Designing a nanobody against a BrnT family toxin

The target is a BrnT family toxin from Hyphomicrobiales, possibly a single domain of the protein.

Target sequence: MKRGDIIFEWDEAKRERTRLDRGLDFADAPLFFDGRKIVVIPSPRDGEERWRTIAKIEGAYYALIWMWRGDVLRVISMRRAHAGEERAHRTIHGE

Starting nanobody, numbered sequentially along the chain: EVQLVESGGGLVQAGGSLRLSCVASGINYDLYNMAWYRQPPGNERDWVATIAQDDTYYADSVKGRFTVSRDNAKNTLYLQMNSLEPEDTATYYCWDALRFIWGQGTLVTVSS

Modelled complex:
Amino acid sequence: MKRGDIIFEWDEAKRERTRLDRGLDFADAPLFFDGRKIVVIPSPRDGEERWRTIAKIEGAYYALIWMWRGDVLRVISMRRAHAGEERAHRTIHGE
Amino acid sequence: EVQLVESGGGLVQAGGSLRLSCVASGINYDLYNMAWYRQPPGNERDWVATIAQDDTYYADSVKGRFTVSRDNAKNTLYLQMNSLEPEDTATYYCWDALRFIWGQGTLVTVSS
Repeated sequence: MKRGDIIFEWDEAKRERTRLDRGLDFADAPLFFDGRKIVVIPSPRDGEERWRTIAKIEGAYYALIWMWRGDVLRVISMRRAHAGEERAHRTIHGE
Repeated sequence: EVQLVESGGGLVQAGGSLRLSCVASGINYDLYNMAWYRQPPGNERDWVATIAQDDTYYADSVKGRFTVSRDNAKNTLYLQMNSLEPEDTATYYCWDALRFIWGQGTLVTVSS
């Protein structure tokens, strides 16, 4: 597994907006791919495949929406997980 | 260690058909959230198709021509490609979204 070799990209204006509105930073996206337990859900949109990764980070649950753009992982959005997403993570991983 | 191995690529004439296979190695492997991507020569890797449990999704360029399917008893993901066009020429990769693992790819060449 070569998650440490992932190159990330994002829209800097959206990164700043997410920091201001939600207190979350796209630069933390690598935490979703560091080998911790996750749930992955396909989320196709507009003829492109998007993925939604749910992870527990420092006691809380978060969702990352992302897609492959070539060999680069493009971060689209980051937010707190919804209750159903948190339940899915707990159920699948026996928490 | 878990690996994905694609096969079934080759040379085919336009209008033809080809079925790609992606075999997962490892004990008790499941193929729940899997996708096919392709990389045309000199271009970026693009999404082709996704299978999630029993739901399937396709890129617009392949809808109606390609079908993704799964045989869990054989730990194998398939891509049936019909009505092939020269623009479908690419290296095709399977990808396991949960395990974050790419296969090594299989080359498909569609001649006009």

All structures and binding changes described here are computational predictions, and none has been observed in an experiment.

Round 1 makes the mutation Phe100→Ile in the nanobody's CDR3, giving a far poorer predicted binder than the starting design, our first template. In the template, Phe100 lies against the target's Arg3, Ile6, Phe33, Trp66, Trp68 and Leu73, a largely hydrophobic and aromatic patch. The isoleucine variant cannot be placed reliably on the target. Isoleucine is also hydrophobic, but it probably cannot cover the same surface as a flat ring.

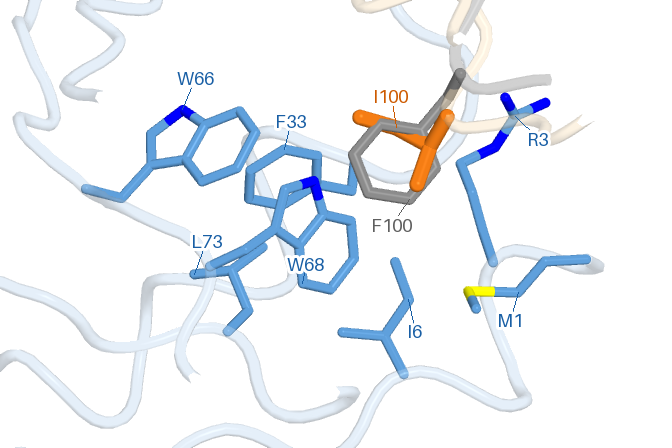
Phe100→Ile near the target's Ile6, Phe33, Trp66 and Trp68, with the old side chain in gray, the new one in orange and target residues in blue. In every panel, a dashed line is a polar contact in that particular model; the text follows the consensus of the predictions, so the two can differ.

Round 2 tries Phe100→Leu, and this too is a much poorer predicted binder. Again no dependable binding arrangement emerges. Leucine branches farther from the backbone than isoleucine, so the shared result suggests that the patch needs the size or aromatic character of phenylalanine. The template keeps Phe100.

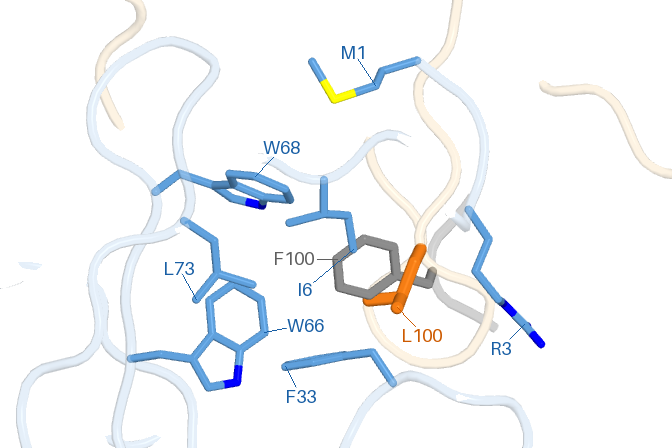
Phe100→Leu among the target's Arg3, Ile6, Phe33, Trp66, Trp68 and Leu73.

In round 3, Ala52→Tyr in CDR2 produces a better predicted binder. Alanine reaches only the target's Pro42, whereas tyrosine also meets Ile41 on the same strand. Aromatic rings sit well against proline, and the added nonpolar contact is a plausible source of the gain. Elsewhere, the nanobody's Glu44 picks up a hydrogen bond to the backbone of the target's Gly70. This variant becomes the template.

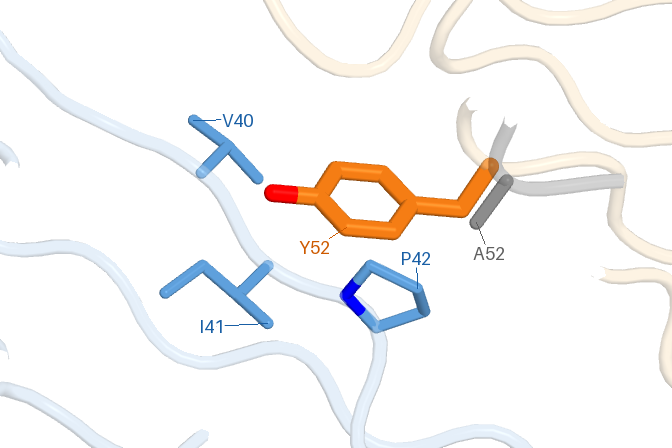
Ala52→Tyr beside the target's Val40, Ile41 and Pro42.

Round 4 combines Thr50→Leu and Tyr52→Gln in CDR2, and the result is a far poorer predicted binder. The template's Thr50 touches the target's Pro42 and Trp51 while hydrogen bonding to Glu49. Leucine cannot make that side-chain bond, and glutamine gives up the ring that covers Ile41 and Pro42. The variant's position on the target is uncertain, and either mutation could be responsible.

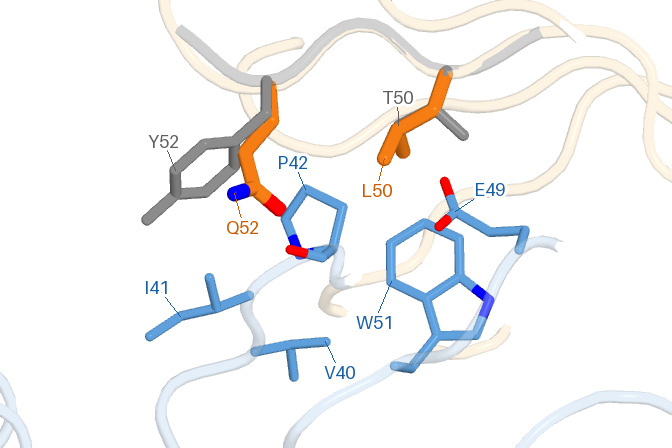
Thr50→Leu and Tyr52→Gln, laid onto the earlier design's pose, with the target's Ile41, Pro42, Glu49 and Trp51.

Round 5 changes CDR3 with Ala97→Pro and Arg99→Lys, yielding a better predicted binder. Proline keeps alanine's contact with the target's Trp51 and adds Val40, and its ring may also stiffen the loop. Arg99 only grazes the target's Arg3, while Lys99 has no lasting partner. The nanobody's Trp95 loses a contact with the target's Trp66. Although proline offers the more obvious explanation, the mutations are not separated, and both enter the template.

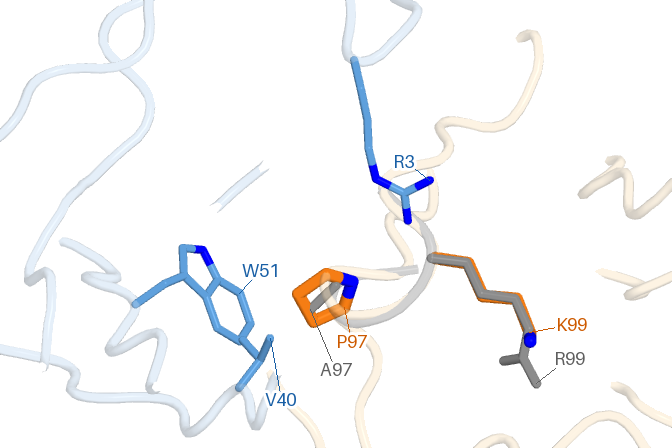
Ala97→Pro and Arg99→Lys with the target's Arg3, Val40 and Trp51.

With Pro97→Phe, round 6 gives a much poorer predicted binder. The fit of proline against the target's Val40 and Trp51 gives way to a complex that cannot be modelled with confidence. The large ring may not have room here, or the loop may depend on proline's restricted backbone.

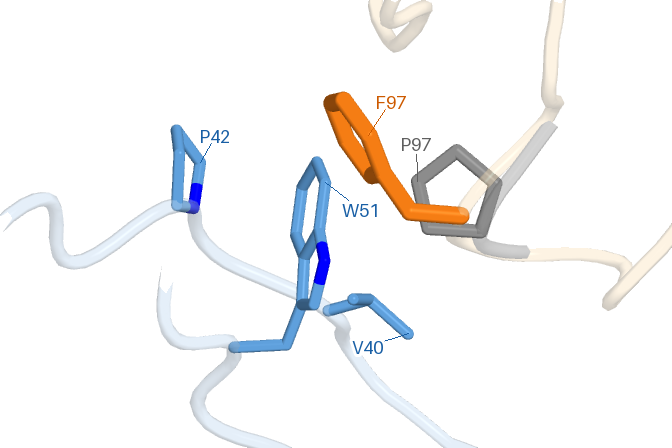
Pro97→Phe, laid onto the earlier design's pose, near the target's Val40, Pro42 and Trp51.

Round 7 moves along CDR3 to Leu98→Asn, and the variant is about as good a predicted binder as the template. Leucine rests against the target's Ile38. Asparagine instead touches Val40, and its backbone hydrogen bonds to Arg3, while the nanobody's Thr50 gains contact with the target's Trp51. These exchanges appear to balance, suggesting that position 98 need not be hydrophobic. Leu98 stays.

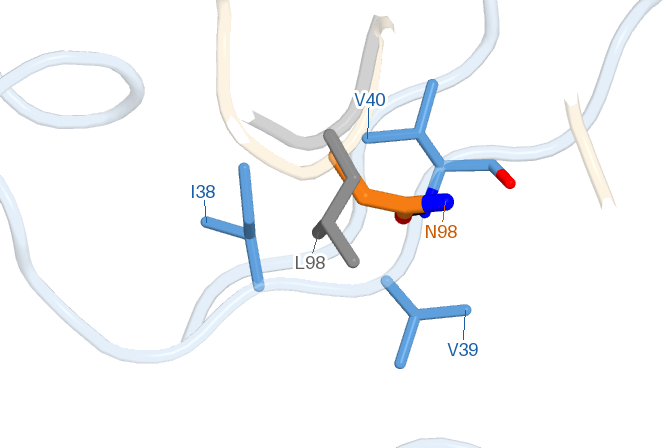
Leu98→Asn beside the target's Ile38, Val39 and Val40.

Round 8 tests Asn33→Tyr in CDR1, which makes a far poorer predicted binder. Asn33 hydrogen bonds to the backbone of the target's Val40, whereas tyrosine finds no stable contact. A compact amide suits the exposed backbone of a strand, and tyrosine probably holds its hydroxyl too far out to substitute. A new salt bridge between the nanobody's Arg45 and the target's Asp71 does not compensate.

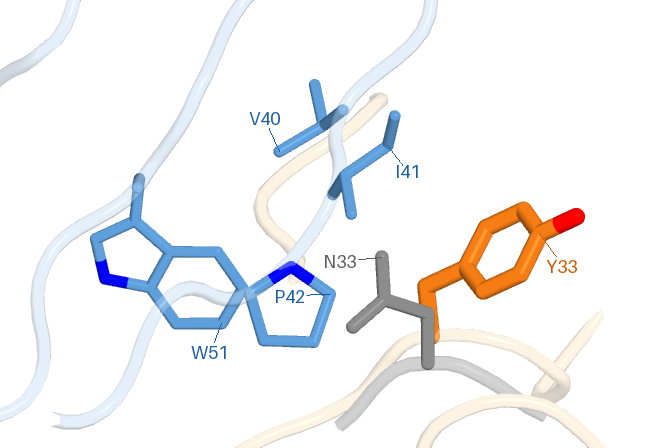
Asn33→Tyr near the target's Val40, Ile41, Pro42 and Trp51.

Tyr52→Trp, in round 9, results in a poorer predicted binder. Tryptophan keeps the target's Pro42 but trades Ile41 for Val40 and Trp51. Around it, the nanobody's Asn33 loses its hydrogen bond to Val40, Thr50 leaves Pro42, and Pro97 leaves Val40. Its Trp95 and Leu98 do gain contacts, with the target's Trp66 and Val40 respectively. The larger ring seems to make room for itself by displacing useful neighbors.

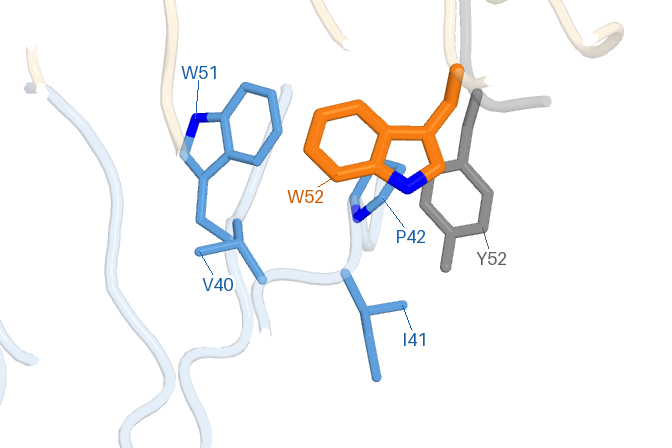
Tyr52→Trp with the target's Val40, Ile41, Pro42 and Trp51.

In round 10, Leu98→Phe gives a poorer predicted binder. Phenylalanine retains the target's Ile38, reaches His93 and makes a backbone hydrogen bond to Arg3. These contacts do not explain the decline, and they show that a richer set of contacts need not mean stronger predicted binding.

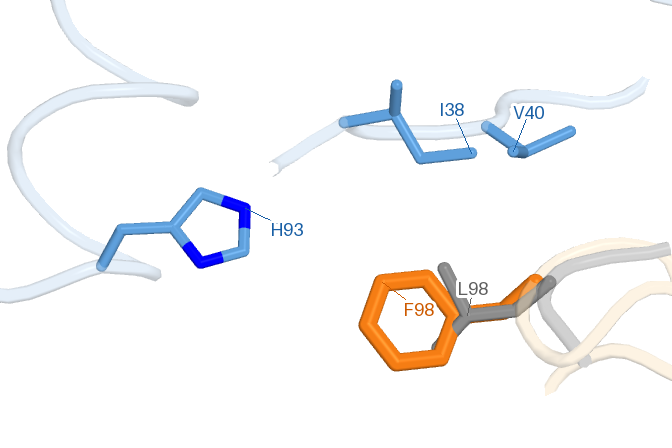
Leu98→Phe near the target's Ile38, Val40 and His93.

Round 11 pairs Tyr52→Asp with Leu98→Ser, and the variant is a much poorer predicted binder. Aspartate still touches the target's Pro42 but loses Ile41, while serine only brushes Ile38 and Val40. Both mutations replace a sizable side chain with a small polar one beside nonpolar target residues. Lost hydrophobic contact is a reasonable explanation, though we cannot divide the cost between them.

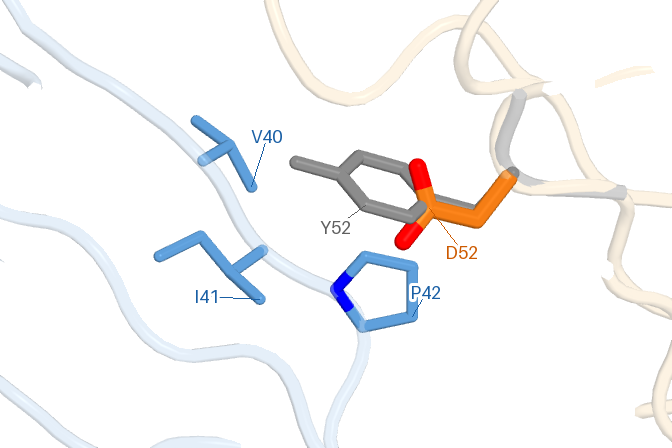
Tyr52→Asp beside the target's Val40, Ile41 and Pro42.

Round 12 introduces Tyr52→Arg, for a far poorer predicted binder. Arginine lies along the target's Pro42 and hydrogen bonds to its backbone, and the nanobody's Asn33 also gains contact with that proline. However, the Ile41 contact is lost, and the new positive charge sits near the target's own Arg52. Repulsion and the loss of the ring probably outweigh the added bond.

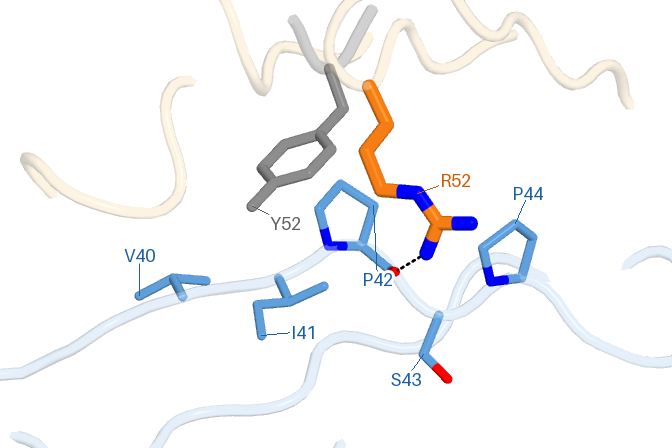
Tyr52→Arg along the target's Val40, Ile41, Pro42, Ser43 and Pro44.

Round 13 makes Pro97→Tyr, which is a much poorer predicted binder. As with phenylalanine, no trustworthy placement is found once the proline against the target's Val40 and Trp51 is replaced. Since the starting design accommodates alanine here, excess bulk is a likely problem for both aromatic residues.

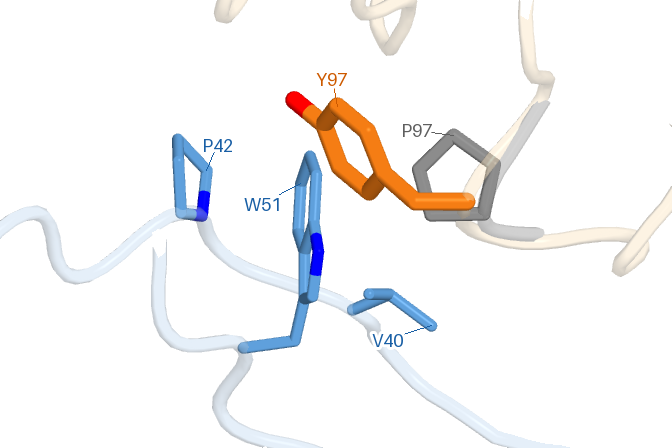
Pro97→Tyr, laid onto the earlier design's pose, with the target's Val40, Pro42 and Trp51.

In round 14, Thr50→Val in CDR2 and Trp95→Gln in CDR3 together give a far poorer predicted binder. Valine has nearly the shape of threonine but lacks the hydroxyl for bonding to the target's Glu49. Glutamine removes a broad ring that lies against the target's Trp51 and Trp68. Either loss could matter, and with the variant's binding mode unresolved, we cannot tell which matters more.

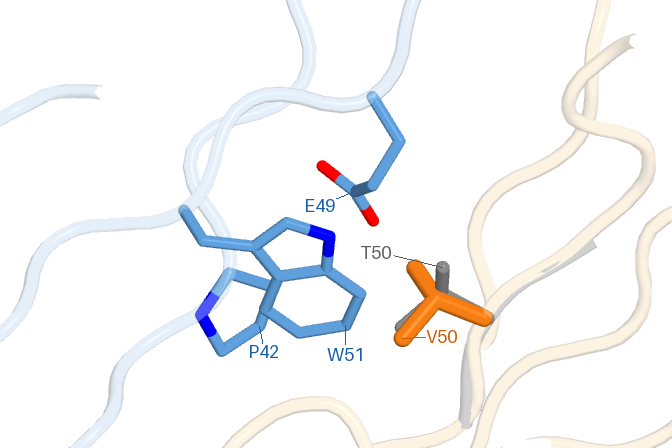
Thr50→Val, laid onto the earlier design's pose, near the target's Pro42, Glu49 and Trp51.

Round 15 joins Tyr52→Asp to Lys99→Asn, producing a poorer predicted binder. Aspartate again keeps the target's Pro42 and loses Ile41. Unlike the unengaged lysine, Asn99 makes a backbone hydrogen bond to the target's Arg3. The nanobody's Asn33 also gains contact with Pro42, and its Arg45 forms a salt bridge to Asp71. The decline is milder than in round 11, perhaps because of these additions or because Leu98 is retained, but aspartate is never tested alone.

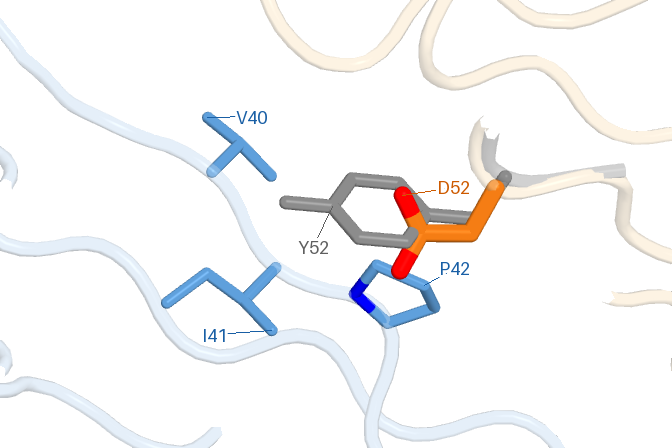
Tyr52→Asp with the target's Val40, Ile41 and Pro42.

Tyr57→Phe in CDR2 and Leu98→Phe come together in round 16, and the design is a poorer predicted binder. Either ring at position 57 rests on the target's Pro44. Phe98 keeps the target's Ile38 and adds the backbone bond to Arg3. Because Phe98 alone causes a similar decline, this round gives no clear evidence that the hydroxyl of Tyr57 matters.

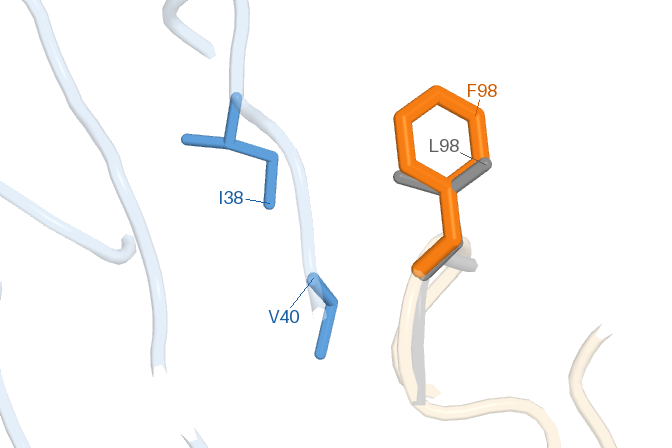
Leu98→Phe beside the target's Ile38 and Val40.

Round 17 tries Leu98→Met, which proves a comparable predicted binder to the template. Methionine exchanges the target's Ile38 for Val39 and Val40, with a backbone hydrogen bond to Arg3, and the nanobody's Thr50 gains contact with the target's Trp51. As with asparagine, a medium-sized side chain seems to find an equivalent resting place along the strand. The template keeps leucine.

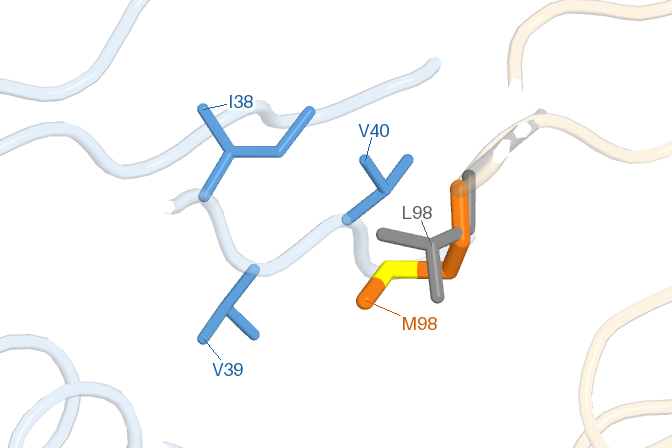
Leu98→Met along the target's Ile38, Val39 and Val40.

Round 18 makes Gln53→Gly in CDR2, and the variant is a better predicted binder. Neither residue has a persistent contact with the target, so any effect is presumably indirect. Glycine allows backbone angles that other residues disfavor and may ease the turn beside the nanobody's Tyr52. Its Thr50 gains contact with the target's Trp51, but that also happens in rounds 7 and 17 without benefit, so the contacts leave the gain unexplained. Gly53 joins the template.

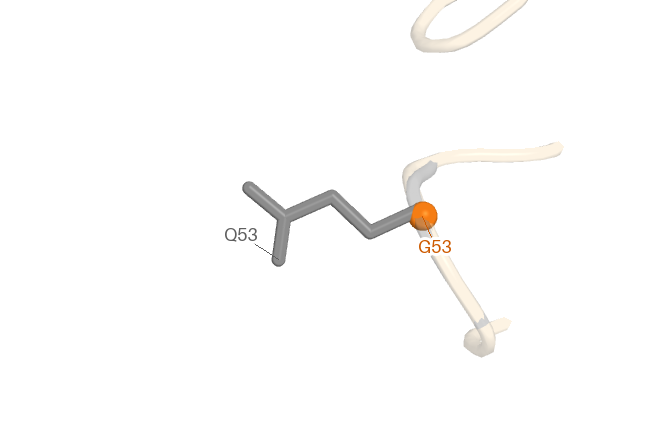
Gln53→Gly, with no target residue close enough to be drawn.

Round 19 combines Pro97→Gly and Leu98→Phe, giving a far poorer predicted binder. In the template, Pro97 meets the target's Val40 and Trp51, while Leu98 touches Ile38 and bonds through its backbone to Arg3. The variant has no reliably modelled position. Phe98 alone costs less on the preceding template, which suggests that glycine adds to the damage, perhaps by removing both a contact surface and a restraint on the loop.

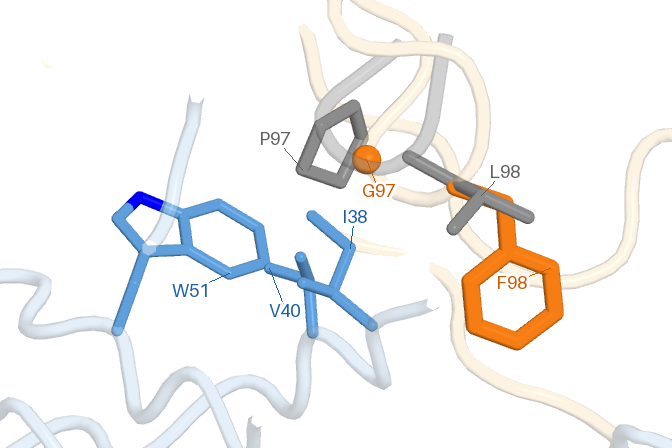
Pro97→Gly and Leu98→Phe near the target's Ile38, Val40 and Trp51.

The best design overall is the template from round 18, carrying Ala52→Tyr, Gln53→Gly, Ala97→Pro and Arg99→Lys. It is a far better predicted binder than the start, and its interface is modelled with confidence.

Final nanobody sequence: EVQLVESGGGLVQAGGSLRLSCVASGINYDLYNMAWYRQPPGNERDWVATIYGDDTYYADSVKGRFTVSRDNAKNTLYLQMNSLEPEDTATYYCWDPLKFIWGQGTLVTVSS

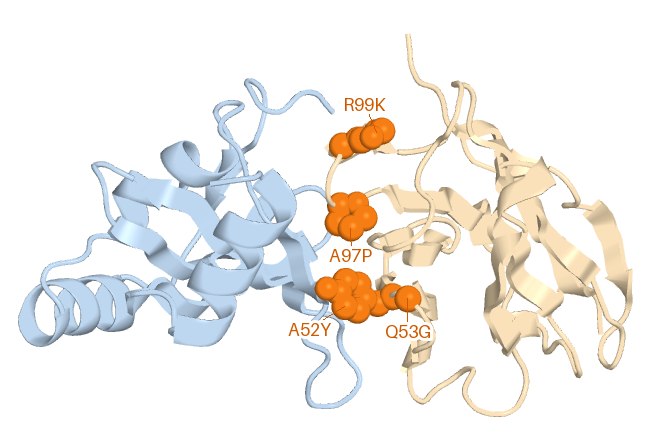
The whole final complex, with the target in pale blue, the nanobody in pale orange and the side chains that differ from the start as orange spheres.

For this target, the predictions favor aromatic rings at the nanobody's main hydrophobic contacts. Phe100 covers the patch around the target's Phe33, Trp66 and Trp68, where leucine and isoleucine are poor substitutes. Trp95 lies against the target's Trp51 and Trp68, though it is only changed as part of a pair. The nanobody's Ala35, Tyr37 and Trp102 also meet these target tryptophans, and its Trp47 lies along the target loop from Gly47 to Glu49, but these positions remain untested.

Along the target's strand from Val40 to Pro42, the predictions favor a close match of size and chemistry. The nanobody does best with tyrosine at 52, compact proline at 97, and Asn33 to bond with the strand's backbone. Thr50, which bonds to the target's Glu49, is worth keeping on the evidence of paired mutations. Glycine is favored at the nanobody's position 53, and position 98 accepts leucine, methionine or asparagine. The choices to avoid are tyrosine at 33, tryptophan or a charged residue at 52, large aromatic rings at 97 and phenylalanine at 98.